The target was the bacterial UPF0225 protein GA0111570_10494, or possibly one domain of it.

Target sequence: MTPDFCPCQSGRTYDDCCGPLLAGARTATTAEELMRSRYTAFARGDADHLLRTWAPATRPEPLDLDDGLAWRRLQVLETTAGGPGDEEGWVRFIAHYRSGTDRGTLSEHSHFVRLRGSWYYLDGEIG

Its site consisted mainly of β-strands and their neighbouring loops. The starting binder was an 84-residue miniprotein with two helices joined by a linker rich in aspartate and glycine.

Starting binder: MSEEEYREFLRYLLERAKESRERMREIMQDFLENNFFDDDDDDDDDDDDDGLGGGGSARRMYAMYQRMYQQKESAVRYFEEELQ

Predicted complex (target, then binder):
């Protein structure tokens, strides 16, 4: 059996990294952990995890994941706040994708907030 | 977090959303002033009107900015309603 490494590039297996979060077995304790799980959800097409972790204020209706992108690599560049005792945090990252013969990147500075004890993605700025 | 602390956090988030909305409006205005996609040089019609060429790329980018702006407006309305 070959290890199933987590798409989020943490170096851990899926089952030891994002798997429990996508399965709903536990919630993220930090903004970075949530961000990595959301990346993994995008890479695996898990809309339920994305919608559950989207702040109500900005949650899309509907969420369309059929965009032809294959997410290949994640680089977390910087985190600001977002620890277990914080009410908000920021994560800057670059995600690499393929779309047919094209390759590209998405660079985002994402804002996360803790609402009633749970972390949520609020919004982000491309750049 | 107490109820009053939670409401104060929501007020903080509301103000950030308003500021973010204004920054997005400024970005969109600057984009329009610096990116011209009128019919003269816009190739929206050269491949049977599918938005190709330089104008097509600018249109896709502007559409993304519009979606971002609408997300920020949604956040403002949401937080205002929560604080009533």

All structures and binding effects described here came from computation rather than measurement. Each variant was built on and compared with the baseline, the best design up to that point. Edited positions always refer to the binder.

## Variant 1: position 16

The edit was R to H at position 16, in the first helix, where arginine lay against the target's H111. It was predicted to be neutral and was not kept. Histidine also reached H111, suggesting that this contact did not need a long, charged side chain.

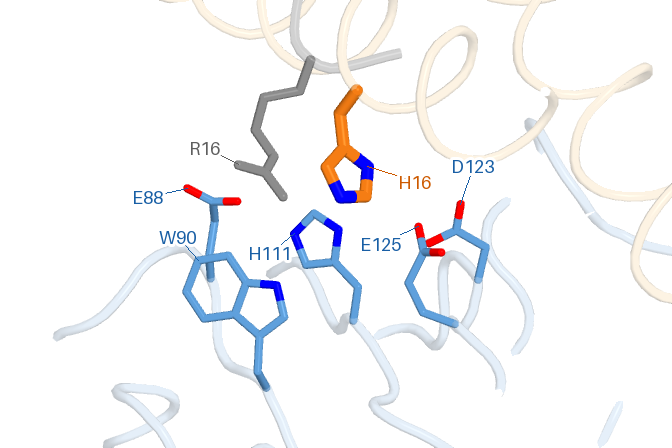
R to H at position 16 near the target's E88, W90 and H111, with the old side chain gray, the new one orange and target residues blue. Here and below, any dashes link polar atoms that lie close in one sampled model; a bond that most other predictions lack is treated as absent in the text.

## Variant 2: position 12

Tyrosine, which touched and hydrogen-bonded to the target's E88, was changed from Y to H at position 12. The modelled interface improved, and this became the baseline. Histidine preserved both interactions, while the binder's F9 gained contact with E88 and its Q71 bonded to the backbone of the target's T58. The smaller ring may have let the helices settle closer.

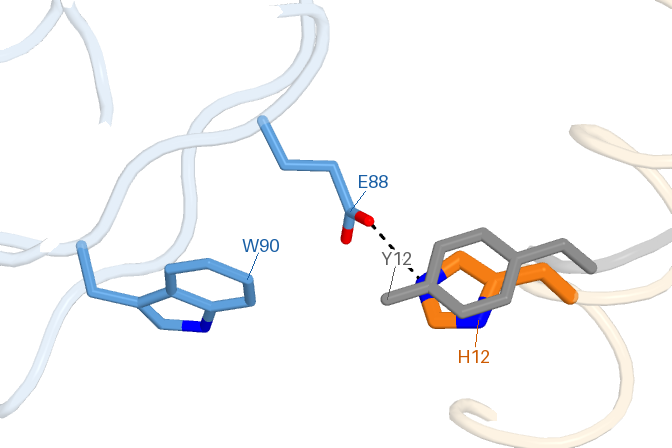
Y to H at position 12, beside the target's E88 and W90.

## Variant 3: position 13

L to D at position 13 replaced a leucine resting on the target's V113. Predicted binding was much weaker, so the baseline stood. Aspartate found no stable partner, the binder shifted, and its F9 left the target's E87 and E88. A short, charged group was probably a poor match for the nonpolar valine.

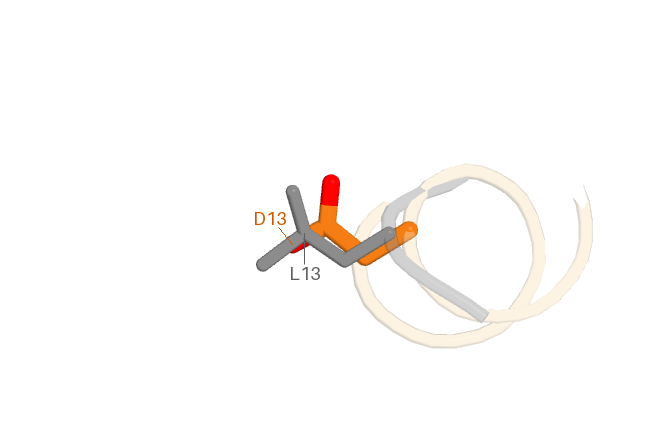
L to D at position 13, with the baseline superimposed on the variant.

## Variant 4: position 9

The edit F to L at position 9 removed a ring that contacted the target's E87, E88 and V113. The variant scored far below the baseline and was dropped. Leucine only grazed E88: although hydrophobic, it apparently lacked the reach and breadth to cover this patch.

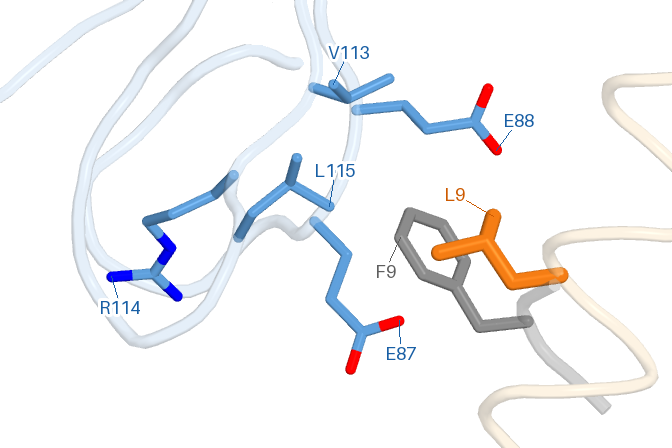
F to L at position 9, near the target's E87, E88 and V113.

## Variant 5: position 72

In the second helix, K to N at position 72 replaced a lysine that formed a salt bridge with the target's D123 and hydrogen-bonded to the G124 backbone. Predicted binding was essentially unchanged, and lysine stayed. Asparagine made no lasting contact, and the binder's R23 lost its salt bridge to the target's E125. These charge pairs may have contributed little, as is common where water competes for them.

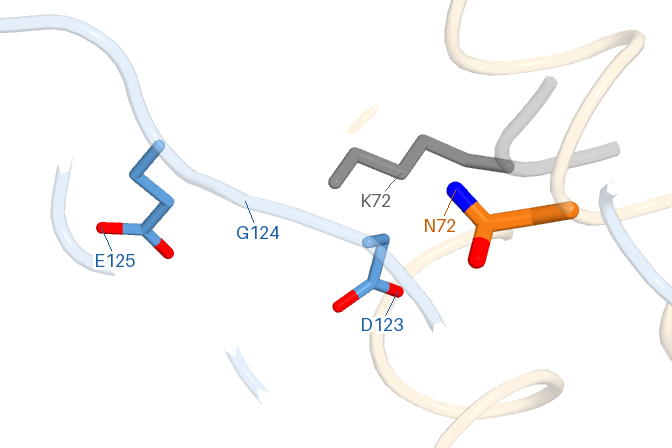
K to N at position 72, near the target's D123, G124 and E125.

## Variant 6: position 9

F to I at position 9 again replaced the ring lying across the target's E87, E88 and V113. The edit was predicted to be strongly deleterious and was discarded. Isoleucine held no persistent contact and the binder moved. Together with the leucine result, this suggested a need for a large, flat side chain.

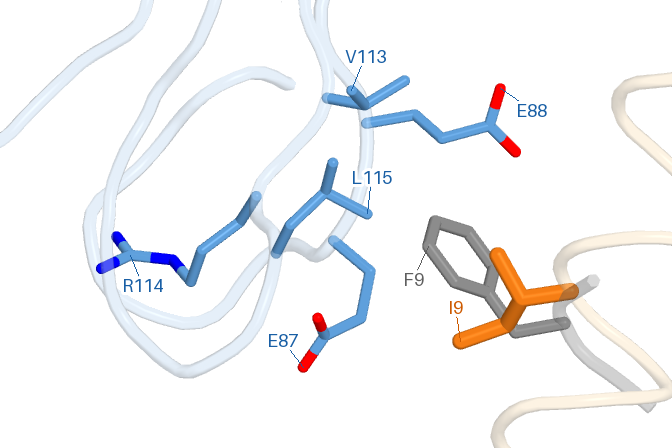
F to I at position 9, near the target's E87, E88 and V113.

## Variant 7: position 79

Late in the second helix, F to I at position 79 replaced a phenylalanine set against the target's A57. The modelled interface deteriorated sharply, leaving the baseline in place. Isoleucine scarcely reached A57, and the binder shifted, pulling its F9 off the target's E87 and E88. The ring probably helped to anchor the whole binder.

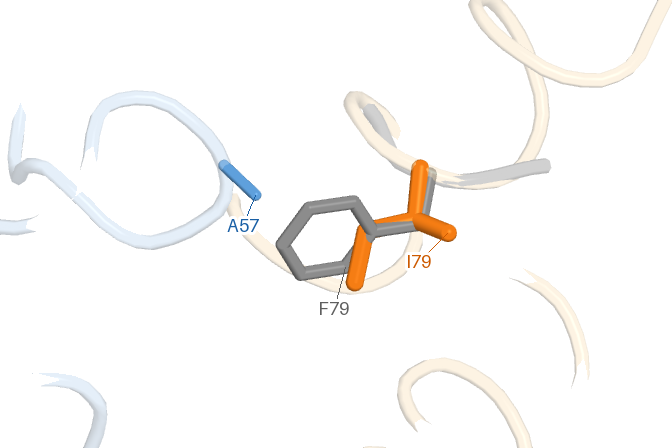
I in place of F at position 79, beside the target's A57, with the baseline superimposed on the variant.

## Variant 8: position 74

S to L at position 74 removed a hydroxyl that hydrogen-bonded to the backbone of the target's A57. The edit was computed to be unfavorable and was not carried forward. Leucine cannot form that side-chain bond and only brushed A57, so it seemingly offered little in exchange.

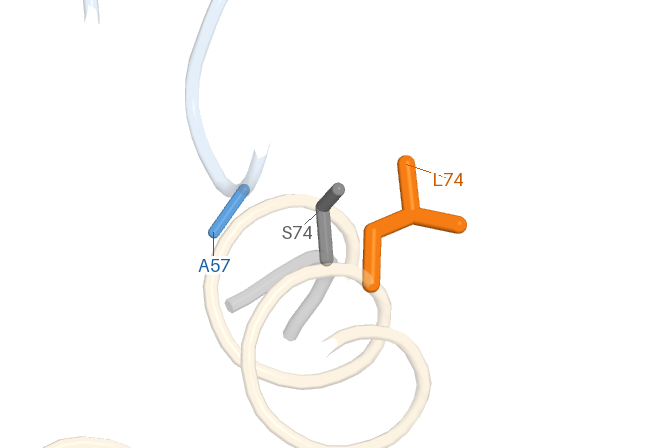
S to L at position 74, beside the target's A57.

## Variant 9: position 68

M to F at position 68 replaced a methionine touching the target's I126. Predicted binding was stronger, and the variant became the baseline. Phenylalanine kept I126 and also covered the target's L106, E108 and G124, probably filling a broad patch that methionine had left partly open. The binder's Q71 meanwhile moved from the target's T58 to Y121, D123 and G124.

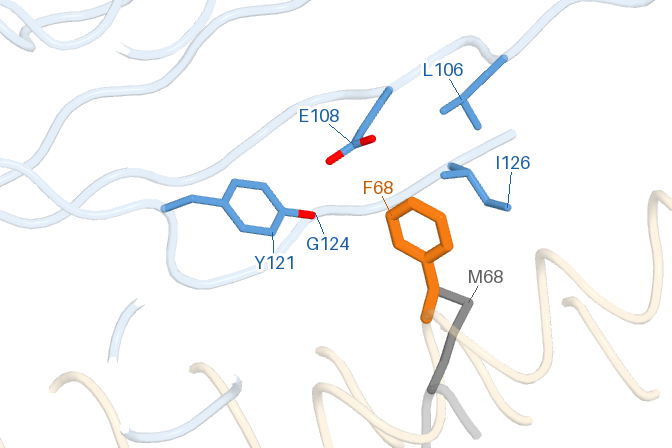
M to F at position 68, among the target's L106, E108, G124 and I126.

## Variant 10: position 79

The edit was F to S at position 79, whose ring now contacted the target's L122 as well as A57. It was computed to be highly unfavorable and was rejected. Serine engaged neither residue, the binder was displaced, and its H12 lost the hydrogen bond to the target's E88. As with isoleucine, a smaller side chain seemed unable to hold this anchor point.

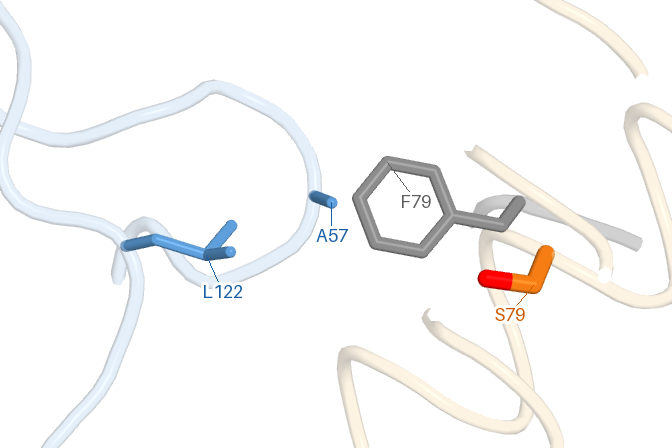
F to S at position 79, near the target's A57 and L122.

## Variant 11: position 71

Q to M at position 71 replaced a glutamine that touched the target's D123 and hydrogen-bonded to Y121 and the G124 backbone. The variant scored level with the baseline and was not adopted. Methionine nestled against the target's W54, T58 and Y121, while the binder's F9 and H12 lost contacts. The nonpolar gains may have roughly offset the losses.

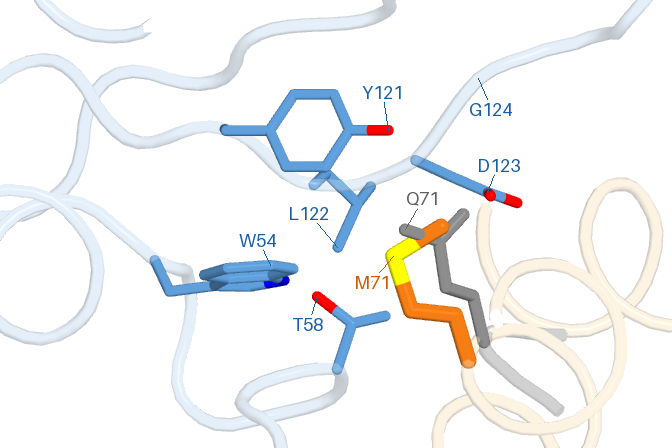
Q to M at position 71, among the target's W54, T58, Y121, D123 and G124.

## Variant 12: positions 75 and 78

Two edits came together, A to T at position 75 and Y to V at position 78. Alanine had lightly touched the target's A57 and T58, and tyrosine had covered P56 and A57. Predicted binding was far weaker, and neither was kept. Threonine met T58, valine hardly reached A57, and the binder shifted. Either crowding at 75 or the missing ring at 78 could have been responsible.

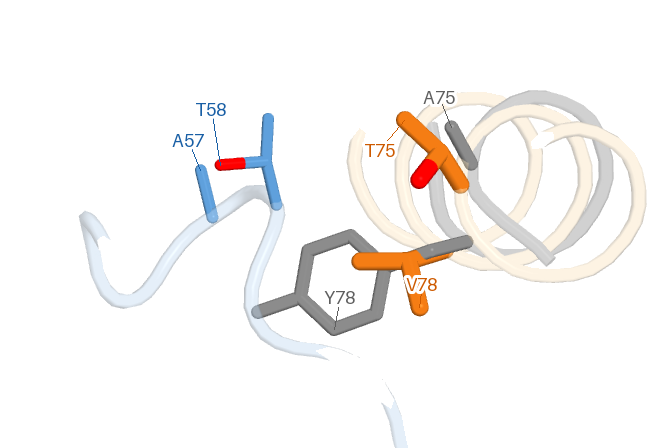
A to T at position 75 and Y to V at position 78, near the target's A57 and T58, with the baseline superimposed on the variant.

## Variant 13: position 78

Y to W at position 78 enlarged the ring lying on the target's P56 and A57. The variant scored well below the baseline, a large drop, and tyrosine was retained. Tryptophan touched the same residues, but the binder moved and its S20 and R23 lost their bonds to the target's E125. The local contacts did not explain the shift.

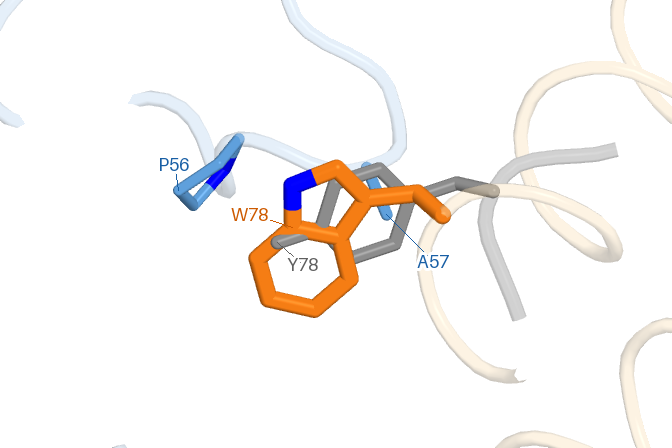
Y to W at position 78, beside the target's P56 and A57.

## Variant 14: positions 17 and 71

A to S at position 17 was combined with Q to M at position 71. Alanine had no regular target contact, while glutamine engaged the target's Y121, D123 and G124. The pair was predicted to be beneficial, and both entered the baseline. Methionine again met W54, T58 and Y121, and the binder's S74 regained its bond to the target's A57 backbone. Since methionine alone had been neutral, serine appeared to matter in this combination, though it did not engage the target and its role was unexplained.

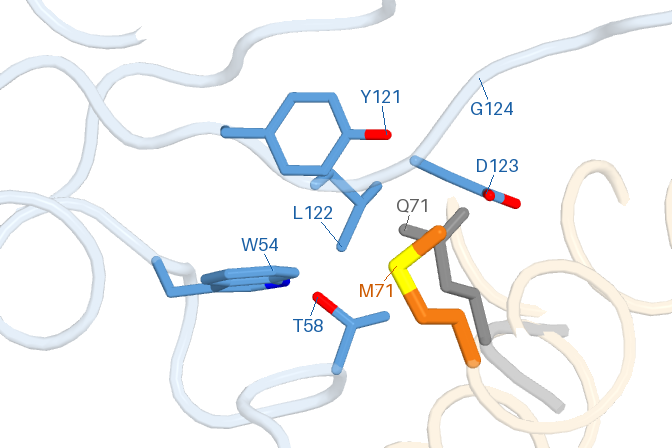
Q to M at position 71, among the target's W54, T58, Y121 and D123.

## Variant 15: positions 72 and 78

This variant paired K to R at position 72 with Y to W at position 78. Lysine had bonded to the target's D123 and G124, and tyrosine had lain on P56 and A57. The modelled interface deteriorated, and both edits were dropped. Arginine stayed against D123 and kept the G124 bond but formed no salt bridge, while tryptophan kept tyrosine's contacts. The binder's R60 also lost its salt bridge to the target's D102. Neither edit could be singled out.

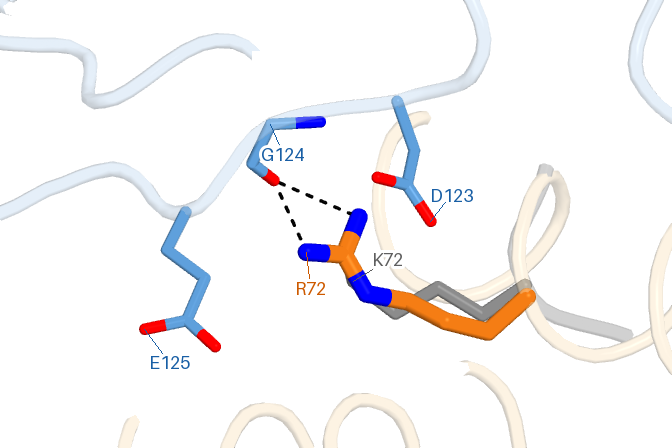
K to R at position 72, near the target's D123, G124 and E125.

## Variant 16: position 60

R to L at position 60 replaced an arginine that touched the target's Y97, hydrogen-bonded to S99 and paired with D102. The edit was computed to make little difference, so arginine remained. Leucine lay against the target's L69 and Y97, and this hydrophobic contact plausibly compensated for the polar bonds.

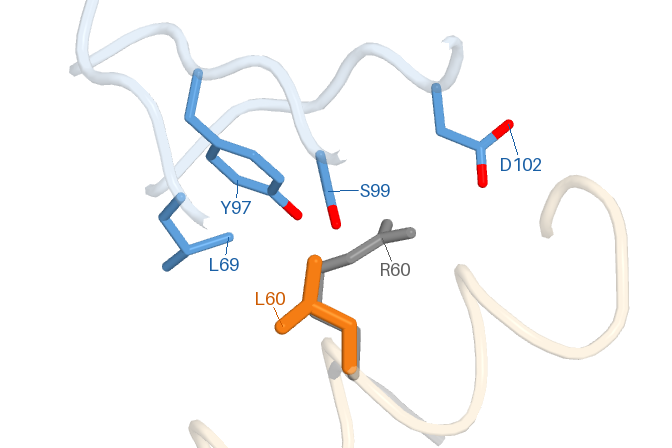
R to L at position 60, near the target's L69, Y97, S99 and D102.

## Variant 17: position 71

M to I at position 71 altered the side chain lodged against the target's W54, T58 and Y121. Predicted binding was weaker, and methionine was kept. Isoleucine touched T58 and D123 but missed both aromatic residues, and the binder's A75 lost its backbone hydrogen bond with the target's A57. A short, branched side chain probably fitted less well than the longer methionine or glutamine.

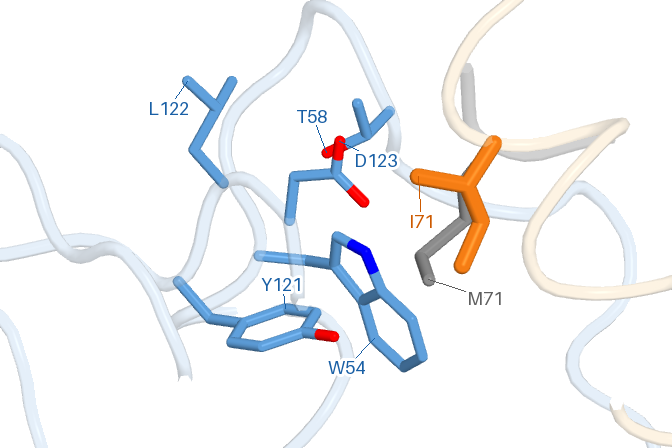
M to I at position 71, among the target's W54, T58, Y121 and D123.

## Variant 18: positions 78 and 81

Y to W at position 78 was joined by E to R at position 81. Tyrosine had covered the target's P56 and A57, and glutamate had no consistent partner. The pair was predicted to be neutral and was not taken up. Tryptophan preserved the contacts, and arginine made no stable ones. Tryptophan's cost thus seemed to depend on the surrounding sequence, for reasons the contacts did not reveal.

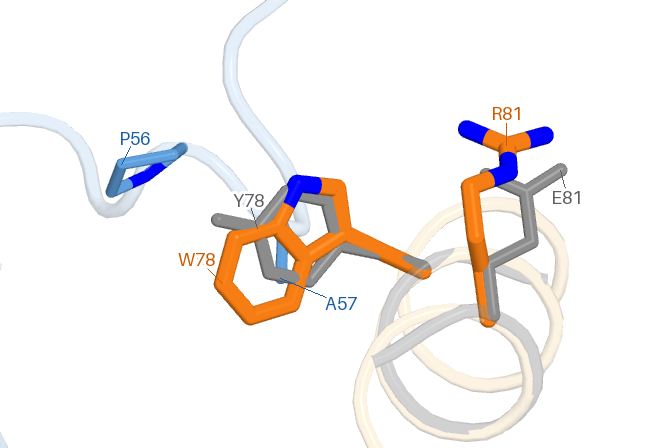
Y to W at position 78 and E to R at position 81, with the target's P56 and A57.

## Variant 19: positions 12 and 68

The edits were H to Y at position 12 and F to K at position 68. Histidine had bonded to the target's E88, and phenylalanine had spanned E108, G124 and I126. The variant scored below the baseline and was set aside. Tyrosine kept the E88 bond, while lysine formed a salt bridge with E108, hydrogen-bonded to Y121 and touched I126. These new bonds evidently did not make up for giving up two previously favorable residues, though each edit's share was unknown.

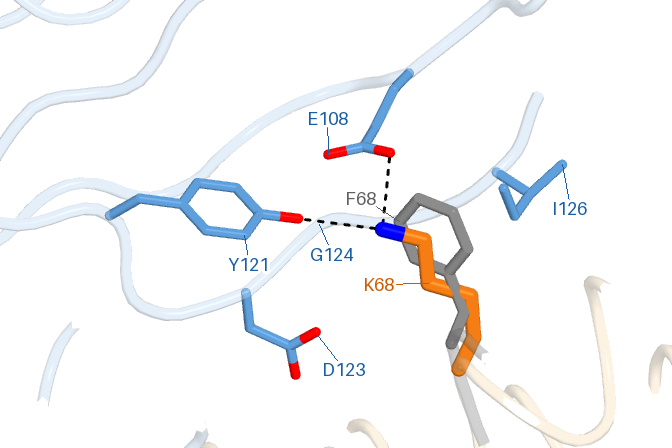
F to K at position 68, near the target's E108, Y121, G124 and I126.

## The resulting design

The best design was variant 14, which scored far above the start and had a confidently modelled interface. It carried Y to H at position 12, A to S at position 17, M to F at position 68 and Q to M at position 71.

Final binder: MSEEEYREFLRHLLERSKESRERMREIMQDFLENNFFDDDDDDDDDDDDDGLGGGGSARRMYAMYQRFYQMKESAVRYFEEELQ

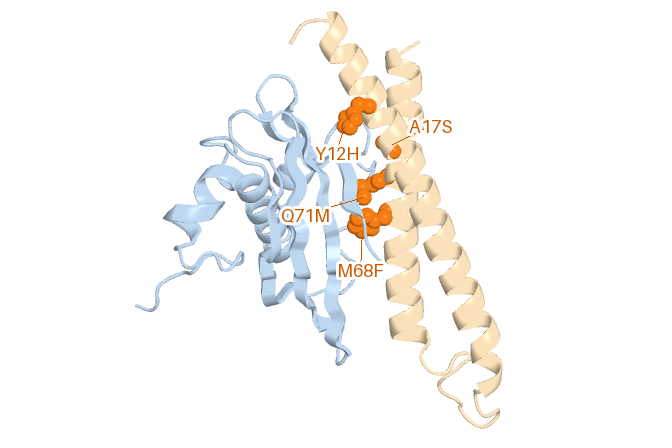
The final complex, with the target pale blue, the binder pale orange and the side chains that differ from the start as orange spheres.

On the first helix, the predictions favored phenylalanine at 9 and nonpolar leucine at 13 against the target's V113, with histidine at 12 bonding to E88. On the second, they favored phenylalanine at 68 over the target's G124 and I126, and long, flexible methionine at 71 against W54 and Y121, in combination with serine at 17. Around the target's P56 and A57, they favored a hydrogen-bonding serine at 74, tyrosine at 78 and phenylalanine at 79, which also reached L122.

The positively charged binder residues at 16, 60 and 72 could each be replaced with little predicted effect, so bulky nonpolar contacts appeared to matter more than the salt bridges tested. The predictions argued against smaller side chains at 9 or 79, a negative charge at 13, isoleucine at 71 and leucine at 74, and tryptophan at 78 never appeared in a variant that scored above its baseline.